# Antibody Fv substitutions against recombination protein NinB

The target was recombination protein NinB from Betaproteobacteria.

Target sequence: MTAVTQTLFREFVIRTPDTAKGLVAYLKQHVGPAVQRGRPLRVIVTEEETRRTNEQNRFFHGPVLDAIAEQAWWGGKQYPKEFWKEYFRRRYLLKDEYQTPDGEIVQTYWSTADLSSGRFSAFLNQVQAEAASEWGVEFQ

Starting Fv, numbered sequentially along each chain: VH: EVQLQQSGAELVKPGASVKLSCTASGFTITDGMSHWVKQRPEQGLEWIGRINAVNGRTKYDPKFQGKATITADTSSNSAYLQLSSLTSEDTAVYYCSRLGPGSGRDYWGQGTLVTVSA VL: DIQMTQSPSSLSASLGGKVTITCKASQDVLNFFAWYQHKPGKGPRLLIHYATNLQPGIPSRFSGSGSGRDYSFSISNLEPEDIATYYCLQSKDGLTFGGGTKLEIK

Predicted complex (target, then binder):
């Protein structure tokens, strides 16, 4: 029995078509041996922006909202994660505002899934700062 | 109407202690944190520290560690600042505040003058 | 510990004029930054929060700008009630007030 200690993990960021040559060379070198060992390579191709926003979205819905729901008291009570999610969306993620013919104001808000990485980073900073300063929430 | 009402002026001797009070109306002190800010004559504003009235946790500026003690009493909707081992450097106006520089929910008391004089 | 350098320490300006006050933080404060007005005998009043957001009821002749370490505050169309001391505040890590700017109207 030979213990294969090569756990292949390599990440490429393809910023120009020319940088893809490194990825092709890497695959040519490693695919054959990986198949031969019975440990096929998994290749995930996604936009760099999408990967980063998915990570940001998990961070928001997990640790950030968990900390706020657990630690923040408002009006002598705590609120669940879904309350805080909607509260911060309405505060920071205004998308469009319309006025009906009857004079009512209708506002729409971005889903966090639709934010660019830069907008998500700003949103996360706003949420954490407000939670810390307003309710004393600590983030780790 | 939101209001933070502070206790009256104090005249105290060096080496003594003083305890200032701040009572909220129109909101509960559990709705955020209570802060204390110092202003010496002809000087700027200095943050002393804050308390989370729900869990009693405090944070102080290093300059005031050991000098100031901040407490809260949710039943009276009040926060307190105790200053110990008073010197002439402690002569100042002391403000309590519900500071909200991130959200804009910001309220201040009228200030309490503490005069330390032999 | 974040240091705040506020400039100038005092200003004199004419009614109807414009003034600008600046603050520089010792590190990036990510727009967790506010401007306060303070008049003798009263508690400080928040004018602008999160660097640029005007408080409800504050006239639009007050404005804030900046990012990173460098922040500015302006008052246009100066009125007599604008005589006060103005402070910046960072809230990213602890709280630090600037040294203040005393505004007089000549």
């Amino acid at each position: 029995m030979t213990a294969v200690t090569q756990t292949l993990f390599r990440e490429f960021v393809i910023r120009t078509p020319d940088t893809a040559k490194g990825l092709v060379a890497y695959l040519k070198q490693h695919v054959g041996p990986a198949v031969q060992r019975g440990r096929p390579l998994r290749v995930i191709v996604t936009e760099e922006e999408t990967r980063r926003t998915n990570e940001q979205n998990r961070f928001f819905h997990g640790p950030v909202l968990d900390a706020i729901a657990e630690q923040a008291w408002w009006g002598g009570k705590q609120y669940p994660k879904e309350f805080w999610k909607e509260y911060f969306r309405r505060r920071y993620l205004l998308k469009d505002e319309y006025q009906t013919p009857d004079g009512e104001i209708v506002q729409t808000y971005w889903s966090t899934a639709d934010l660019s990485s830069g907008r998500f980073s700003a949103f996360l900073n706003q949420v954490q700062a407000e939670a810390a300063s307003e309710w004393g929430v600590e983030f780790q | 109407e939101v209001q933070l009402q502070q206790s009256g002026a104090e005249l105290v001797k060096p080496g003594a202690s003083v305890k200032l009070s701040c009572t909220a109306s129109g909101f509960t002190i559990t709705d955020g944190m209570s802060h204390w800010v110092k202003q010496r004559p002809e000087q700027g504003l200095e943050w002393i520290g804050r308390i989370n009235a729900v869990n009693g946790r405090t944070k102080y500026d290093p300059k005031f560690q050991g000098k100031a003690t901040i407490t809260a009493d949710t039943s009276s909707n009040s926060a307190y600042l105790q200053l110990s081992s008073l010197t002439s450097e402690d002569t100042a106006v002391y403000y309590c505040s519900r500071l909200g520089p991130g959200s804009g929910r910001d309220y201040w008391g009228q200030g309490t003058l503490v005069t330390v004089s032999a | 510990d974040i240091q705040m350098t506020q400039s100038p320490s005092s200003l004199s300006a004419s009614l109807g004029g414009k003034v600008t006050i600046t603050c520089k933080a010792s590190q990036d404060v990510l727009n967790f930054f506010a401007w306060y007005q303070h008049k003798p005998g009263k508690g400080p009043r928040l004018l602008i929060h999160y660097a640029t957001n005007l408080q409800p009821g504050i006239p639009s002749r007050f404005s804030g700008s900046g990012s990173g370490r460098d922040y500015s505050f302006s008052i246009s169309n100066l009125e007599p009630e604008d005589i006060a001391t103005y402070y910046c505040l960072q809230s990213k890590d602890g709280l630090t007030f600037g040294g203040g700017t005393k505004l007089e109207i000549k």

All structures and changes in binding described here were predicted, and none was measured.

## Step 1: heavy-chain R57K and R105P

Heavy-chain R57K and R105P were predicted to diminish binding, so the starting Fv remained the working design. R57 in CDR-H2 had formed a salt bridge with target E138, while R105 in CDR-H3 had paired with target E134 and rested against W74. The variant could not be placed reliably. Proline removed a positive charge and lysine shortened the reach of another, and either could have mattered.

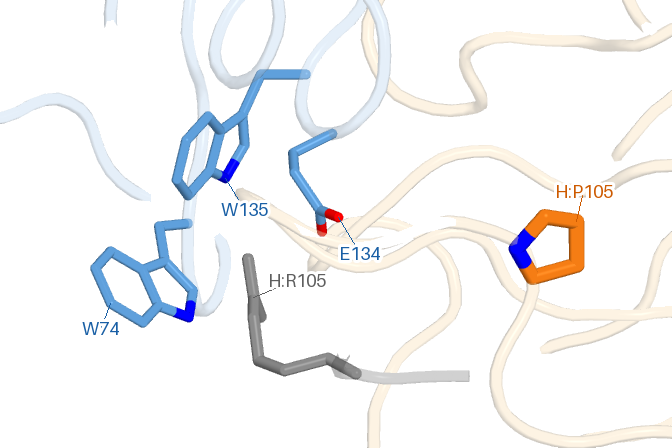
Heavy-chain R105P overlaid on the earlier pose, with the old side chain gray, the new one orange and target W74, E134 and W135 blue. Only one of the repeated predictions is pictured each time, with dashes for its possible hydrogen bonds; the text follows the consensus of the predictions, so the two can differ.

## Step 2: heavy-chain L99F and light-chain L30Q

Heavy-chain L99F with light-chain L30Q was inferior by the score and was dropped. L99 in CDR-H3 had only grazed target S133 and E134, as L30 in CDR-L1 had target N125. With no dependable model of the variant, these faint contacts did not explain the loss.

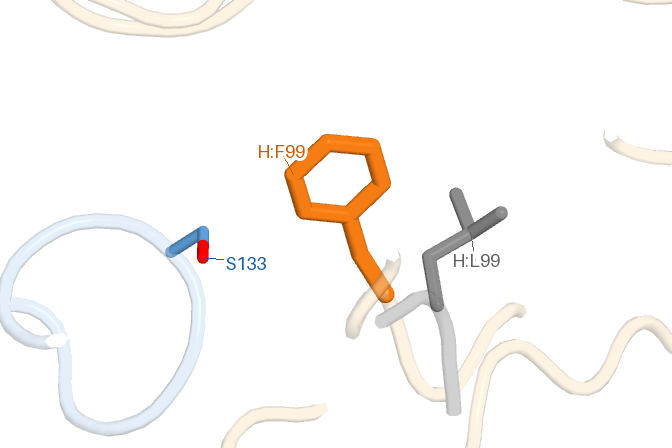
Heavy-chain L99F beside target S133.

## Step 3: heavy-chain S103G and light-chain F32Y

Combining heavy-chain S103G and light-chain F32Y was predicted to be harmful, and neither was kept. S103 in CDR-H3 had lain against target E130 and E134, hydrogen-bonding to the latter, and F32 in CDR-L1 had covered target A129. The new binding geometry was uncertain. Removing the serine hydroxyl, or adding a hydroxyl near the nonpolar alanine, may have been costly.

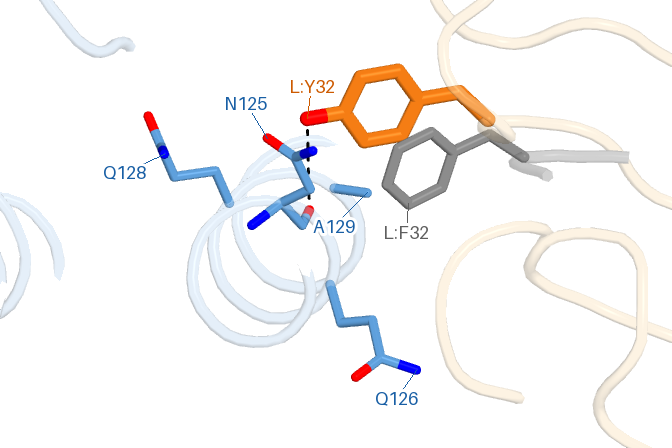
Light-chain F32Y with target N125, Q126, Q128 and A129.

## Step 4: heavy-chain L99H and light-chain S91K

Heavy-chain L99H and light-chain S91K were predicted to boost binding, and both entered the working design. In CDR-L3, S91 had lacked a stable contact, whereas K91 made a backbone hydrogen bond to target S133. H99 only brushed target E134. Elsewhere, heavy-chain R57 gained packing with target E138, while heavy-chain S103 lost its hydrogen bond and packing with target E134. The gains apparently outweighed the losses, though neither substitution was tested alone.

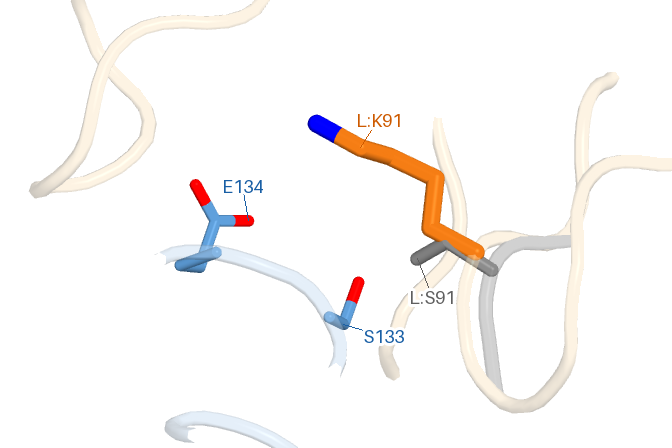
Light-chain S91K near target S133 and E134, with the old binder overlaid on the new pose.

## Step 5: light-chain Y50L and K92H

Light-chain Y50L and K92H gave a variant far inferior by the score, which was discarded. Y50 in CDR-L2 had lightly touched target Y92 and Q126, and K92 in CDR-L3 had skimmed target S133. No reliable complex emerged, and such marginal contacts left the size of the loss unexplained.

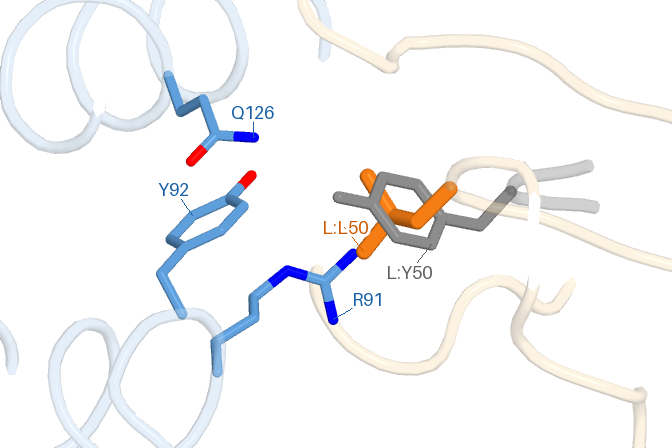
Light-chain Y50L with target R91, Y92 and Q126.

## Step 6: heavy-chain R57Y and light-chain K91V

Heavy-chain R57Y plus light-chain K91V was predicted to diminish binding sharply and was rejected. R57 had supplied packing and a salt bridge at target E138, and K91 a backbone hydrogen bond to target S133. The variant's placement was unresolved, but a neutral tyrosine could not have replaced the charge pair.

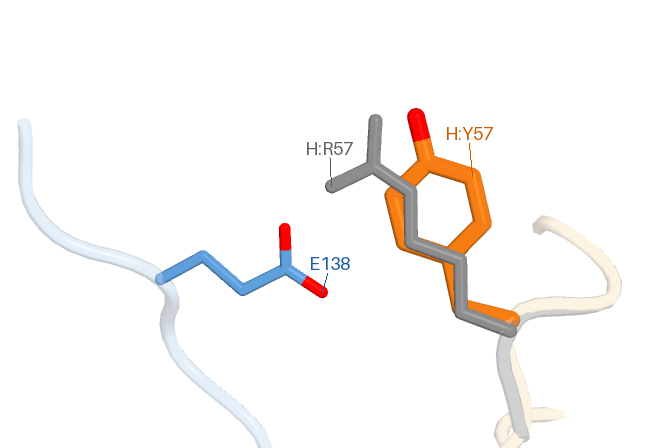
Heavy-chain R57Y overlaid on the earlier pose beside target E138.

## Step 7: heavy-chain P101G and G102V

Heavy-chain P101G and G102V, both in CDR-H3, were predicted to be harmless but no improvement, so the working design stood. Position 101 exchanged packing against target W74 and W135 for a backbone hydrogen bond to E134. G102 had made only glancing contacts, whereas valine pressed against target R91 and E130. The new contacts may have offset the loss of proline's fit against the tryptophans.

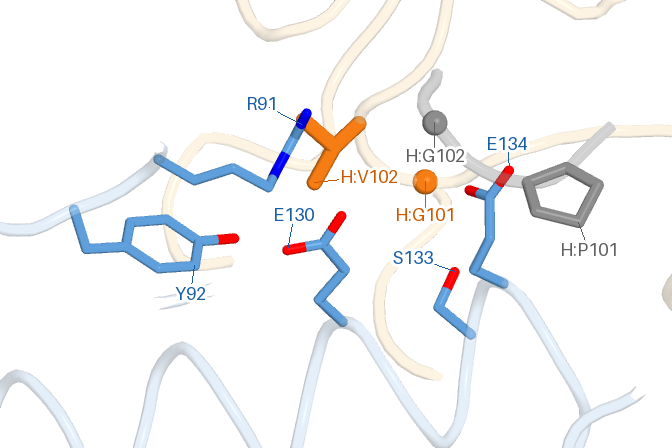
Heavy-chain G102V and P101G near target R91, Y92, E130, S133 and E134, with the old binder overlaid on the new pose.

## Step 8: heavy-chain R57Y and light-chain L30A

Pairing heavy-chain R57Y with light-chain L30A was predicted to be very harmful, and the pair was set aside. The substitutions removed the arginine paired with target E138 and trimmed a leucine resting on target N125, leaving no trustworthy pose. This second large loss with R57Y suggested that the salt bridge mattered, although another substitution accompanied it each time.

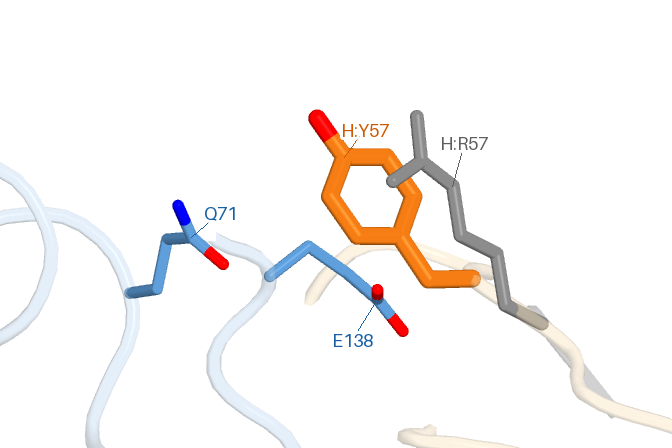
Heavy-chain R57Y with target Q71 and E138.

## Step 9: heavy-chain N52L and G102S

With heavy-chain N52L and G102S, the Fv was superior by the score and became the working design. N52 in CDR-H2 had hardly reached target W135 and G136, but leucine settled onto G136, where the lack of a side chain leaves backbone accessible. S102 turned glycine's faint contact with target W74 into packing. Light-chain F32 also gained target S133, while heavy-chain D31 lost its packing with target W74. A closer fit at either substituted site could explain the gain.

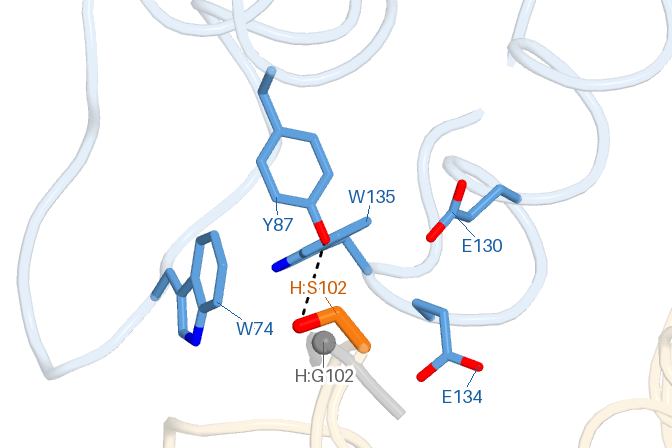
Heavy-chain G102S among target W74, Y87, E130, E134 and W135.

## Step 10: heavy-chain V54Y and light-chain L30Y

Heavy-chain V54Y and light-chain L30Y left predicted binding about level and were not adopted. In CDR-H2, Y54 kept valine's contact with target W73, lay against Q71 and hydrogen-bonded to that residue's backbone. Y30 preserved leucine's contacts with target N125 and Q126 and also reached A129. The larger rings thus fitted, but their extra contacts brought no evident advantage.

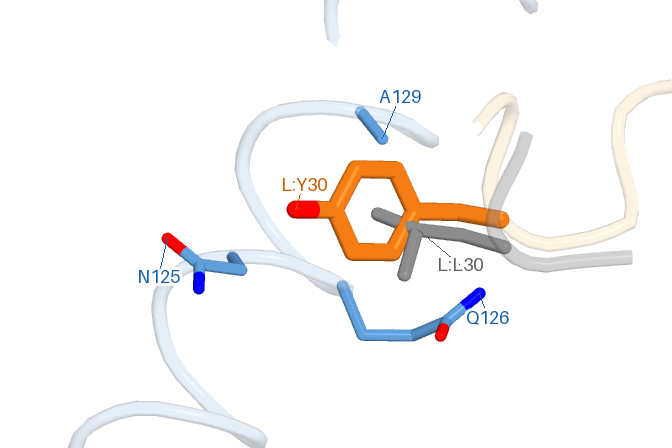
Light-chain L30Y beside target N125, Q126 and A129.

## Step 11: heavy-chain I29T and light-chain F32L

Heavy-chain I29T and light-chain F32L were predicted to boost binding greatly, and both were carried forward. In CDR-H1, I29 had made no lasting contact, whereas T29 lay against the target loop at G75 and G76. L32 kept phenylalanine's packing with target A129 and E130 but gave up S133.

Heavy-chain D31 and M33 gained packing with target W73 and W135, respectively, and light-chain K91 formed a salt bridge with target E134. The smaller side chains may together have let the whole Fv seat more closely.

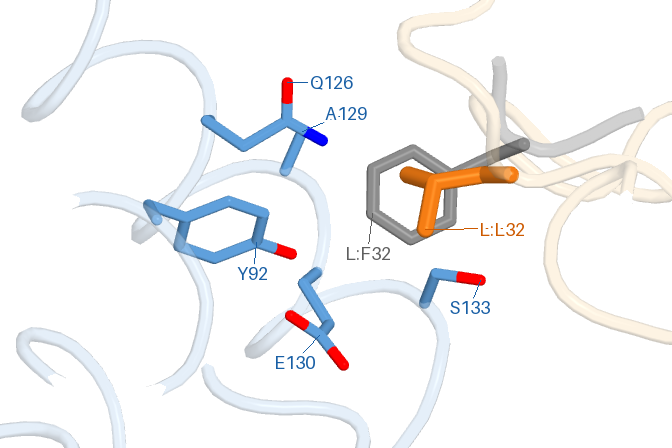
Light-chain F32L with target Y92, Q126, A129, E130 and S133.

## Step 12: heavy-chain D31S and M33G

Heavy-chain D31S and M33G in CDR-H1 were far inferior by the score and were abandoned. D31 had contacted target W73 and G75 and hydrogen-bonded to the backbone of G75 and G76, while M33 had leaned on target W135. The variant could not be positioned with confidence. Serine may have been a poor stand-in for the carboxylate, and glycine offered the tryptophan no side chain.

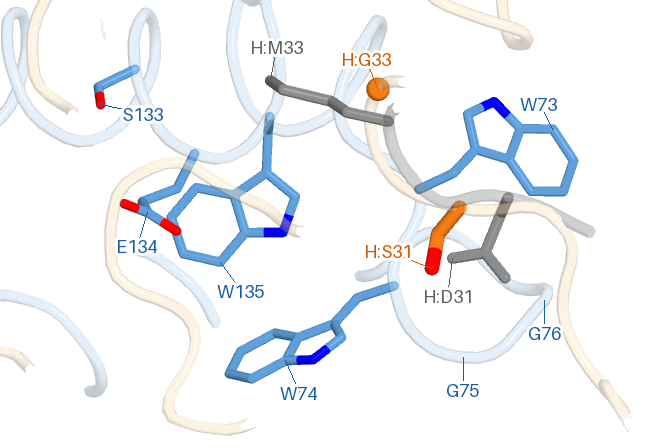
Heavy-chain D31S and M33G overlaid on the earlier pose near target W73, W74, G75, G76 and W135.

## Step 13: heavy-chain L52I and light-chain L30G

Heavy-chain L52I with light-chain L30G was predicted to be strongly harmful, leaving the working design unchanged. I52 still met target G136. G30 retained the backbone hydrogen bond to target Q126 but lost leucine's packing against N125 and Q126, a plausible cause of the decline. New contacts from heavy-chain R57 to target Q71 and from light-chain K92 to target A129 did not compensate.

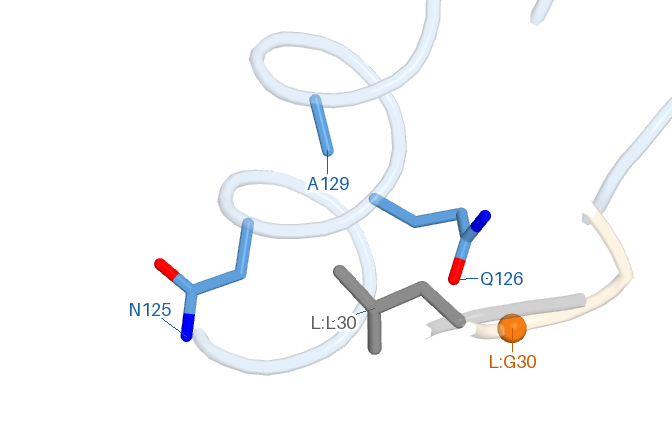
Light-chain L30G beside target N125, Q126 and A129.

## Step 14: heavy-chain S102A and light-chain L32V

Together, heavy-chain S102A and light-chain L32V were predicted to diminish binding greatly and were not kept. A102 retained the backbone hydrogen bond to target E134 and nestled against W74 and W135, but lacked the hydroxyl that had bonded to target Y87. The shorter V32 lost firm contact with target A129 and E130. Heavy-chain R57 also lost packing with target E138, and light-chain K91 its salt bridge with target E134, suggesting a wider loosening.

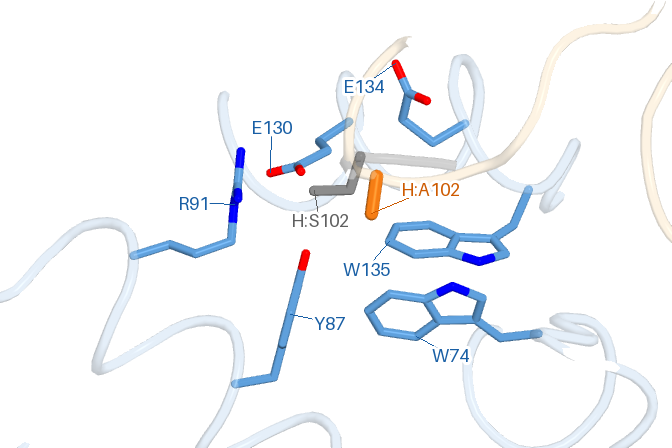
Heavy-chain S102A among target W74, Y87, R91, E130, E134 and W135.

## Step 15: light-chain L32A and Y50F

Light-chain L32A and Y50F proved far inferior by the score and were dropped. A32 surrendered the packing with target A129 and E130, merely grazing S133. Without a hydroxyl, F50 lost the hydrogen bond to target Q126 and made only faint contacts. Heavy-chain R57 packing with target E138 and the light-chain K91 bond to target S133 also disappeared. Both substitutions plausibly loosened the hold on this helix.

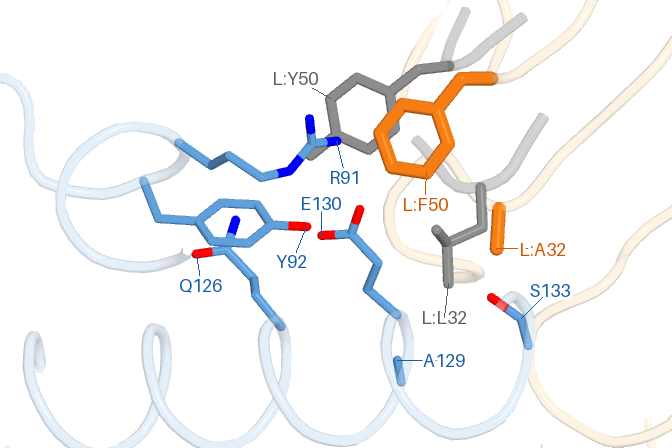
Light-chain Y50F and L32A with target R91, Y92, Q126, A129, E130 and S133.

## Step 16: heavy-chain V54Y and P101W

Heavy-chain V54Y and P101W were predicted to be harmful, and the working design was retained. Y54, like valine, contacted target W73. W101 kept target W74 but lost proline's packing with E134 and W135, and heavy-chain T29 came away from target G75 and G76. Since V54Y had been tolerated in step 10, the bulky tryptophan seemed the likelier cause, though the background differed.

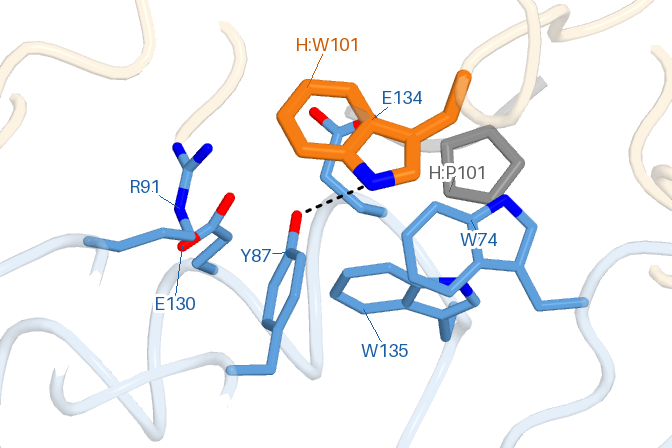
Heavy-chain P101W among target W74, Y87, R91, E130, E134 and W135.

## Step 17: heavy-chain L52Y and light-chain L30I

Heavy-chain L52Y and light-chain L30I were predicted to diminish binding severely and were rejected. Y52 left target G136 to lie against W135 and hydrogen-bond to the W73 backbone. Heavy-chain M33 lost its own contact with target W135, perhaps displaced by the ring. I30 still touched target N125 and Q126 but lost the backbone hydrogen bond to Q126. A new bond from heavy-chain R57 to target Q71 did not make up for these changes.

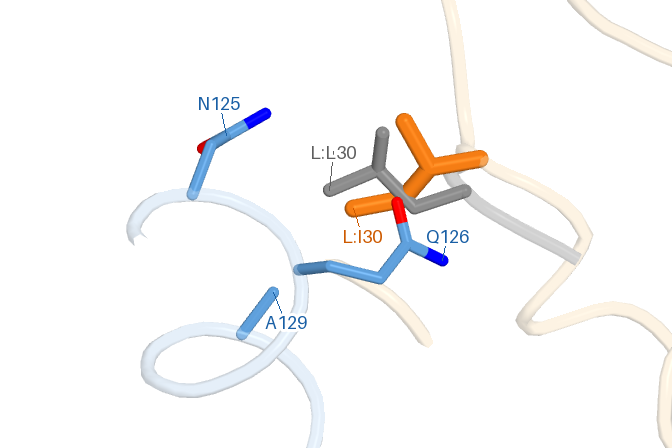
Light-chain L30I beside target N125, Q126 and A129.

## The resulting design

The best design overall came from step 11 and was far superior to the start by the score. It carried heavy-chain I29T, N52L, L99H and G102S with light-chain F32L and S91K, and its interface was modelled with moderate confidence.

Final Fv: VH: EVQLQQSGAELVKPGASVKLSCTASGFTTTDGMSHWVKQRPEQGLEWIGRILAVNGRTKYDPKFQGKATITADTSSNSAYLQLSSLTSEDTAVYYCSRHGPSSGRDYWGQGTLVTVSA VL: DIQMTQSPSSLSASLGGKVTITCKASQDVLNLFAWYQHKPGKGPRLLIHYATNLQPGIPSRFSGSGSGRDYSFSISNLEPEDIATYYCLQKKDGLTFGGGTKLEIK

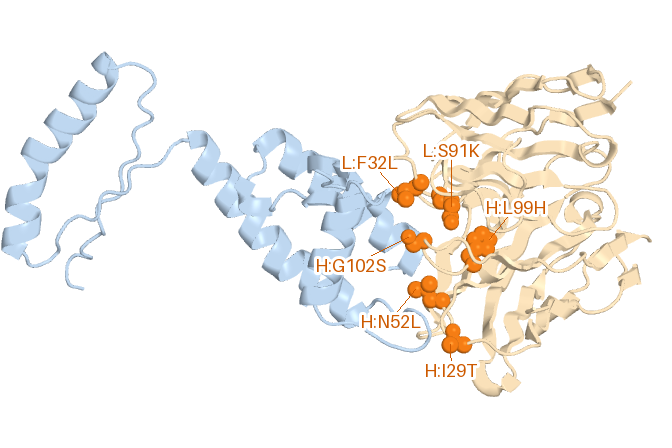
The whole final complex, with the target pale blue, the binder pale orange and side chains that differ from the start as orange spheres.

## What the predictions favored against NinB

Because substitutions came in pairs, preferences at single positions remained inferences. At the target's W73 to G76 loop, the predictions favored compact polar residues beside the glycines, namely heavy-chain T29 for packing and D31 for hydrogen bonds to the backbone. Around target W73, W74, W135 and G136, they favored moderately sized nonpolar side chains: heavy-chain M33, L52, V54 and P101.

The target's glutamates were best met by long, positively charged residues, with heavy-chain R57 at target E138 and light-chain K91 at target E134. Along the target helix from N125 to E130, leucines suited light-chain positions 30 and 32, with tyrosine also tolerated at 30. Hydroxyls on heavy-chain S102 and light-chain Y50 supplied hydrogen bonds to target Y87 and Q126, respectively.

The predictions disfavored variants that removed those charges or hydroxyls, trimmed heavy-chain D31 and M33, replaced the two light-chain leucines with small or beta-branched residues, or put large aromatic rings at heavy-chain positions 52 and 101. Adding contacts was not enough on its own to improve predicted binding.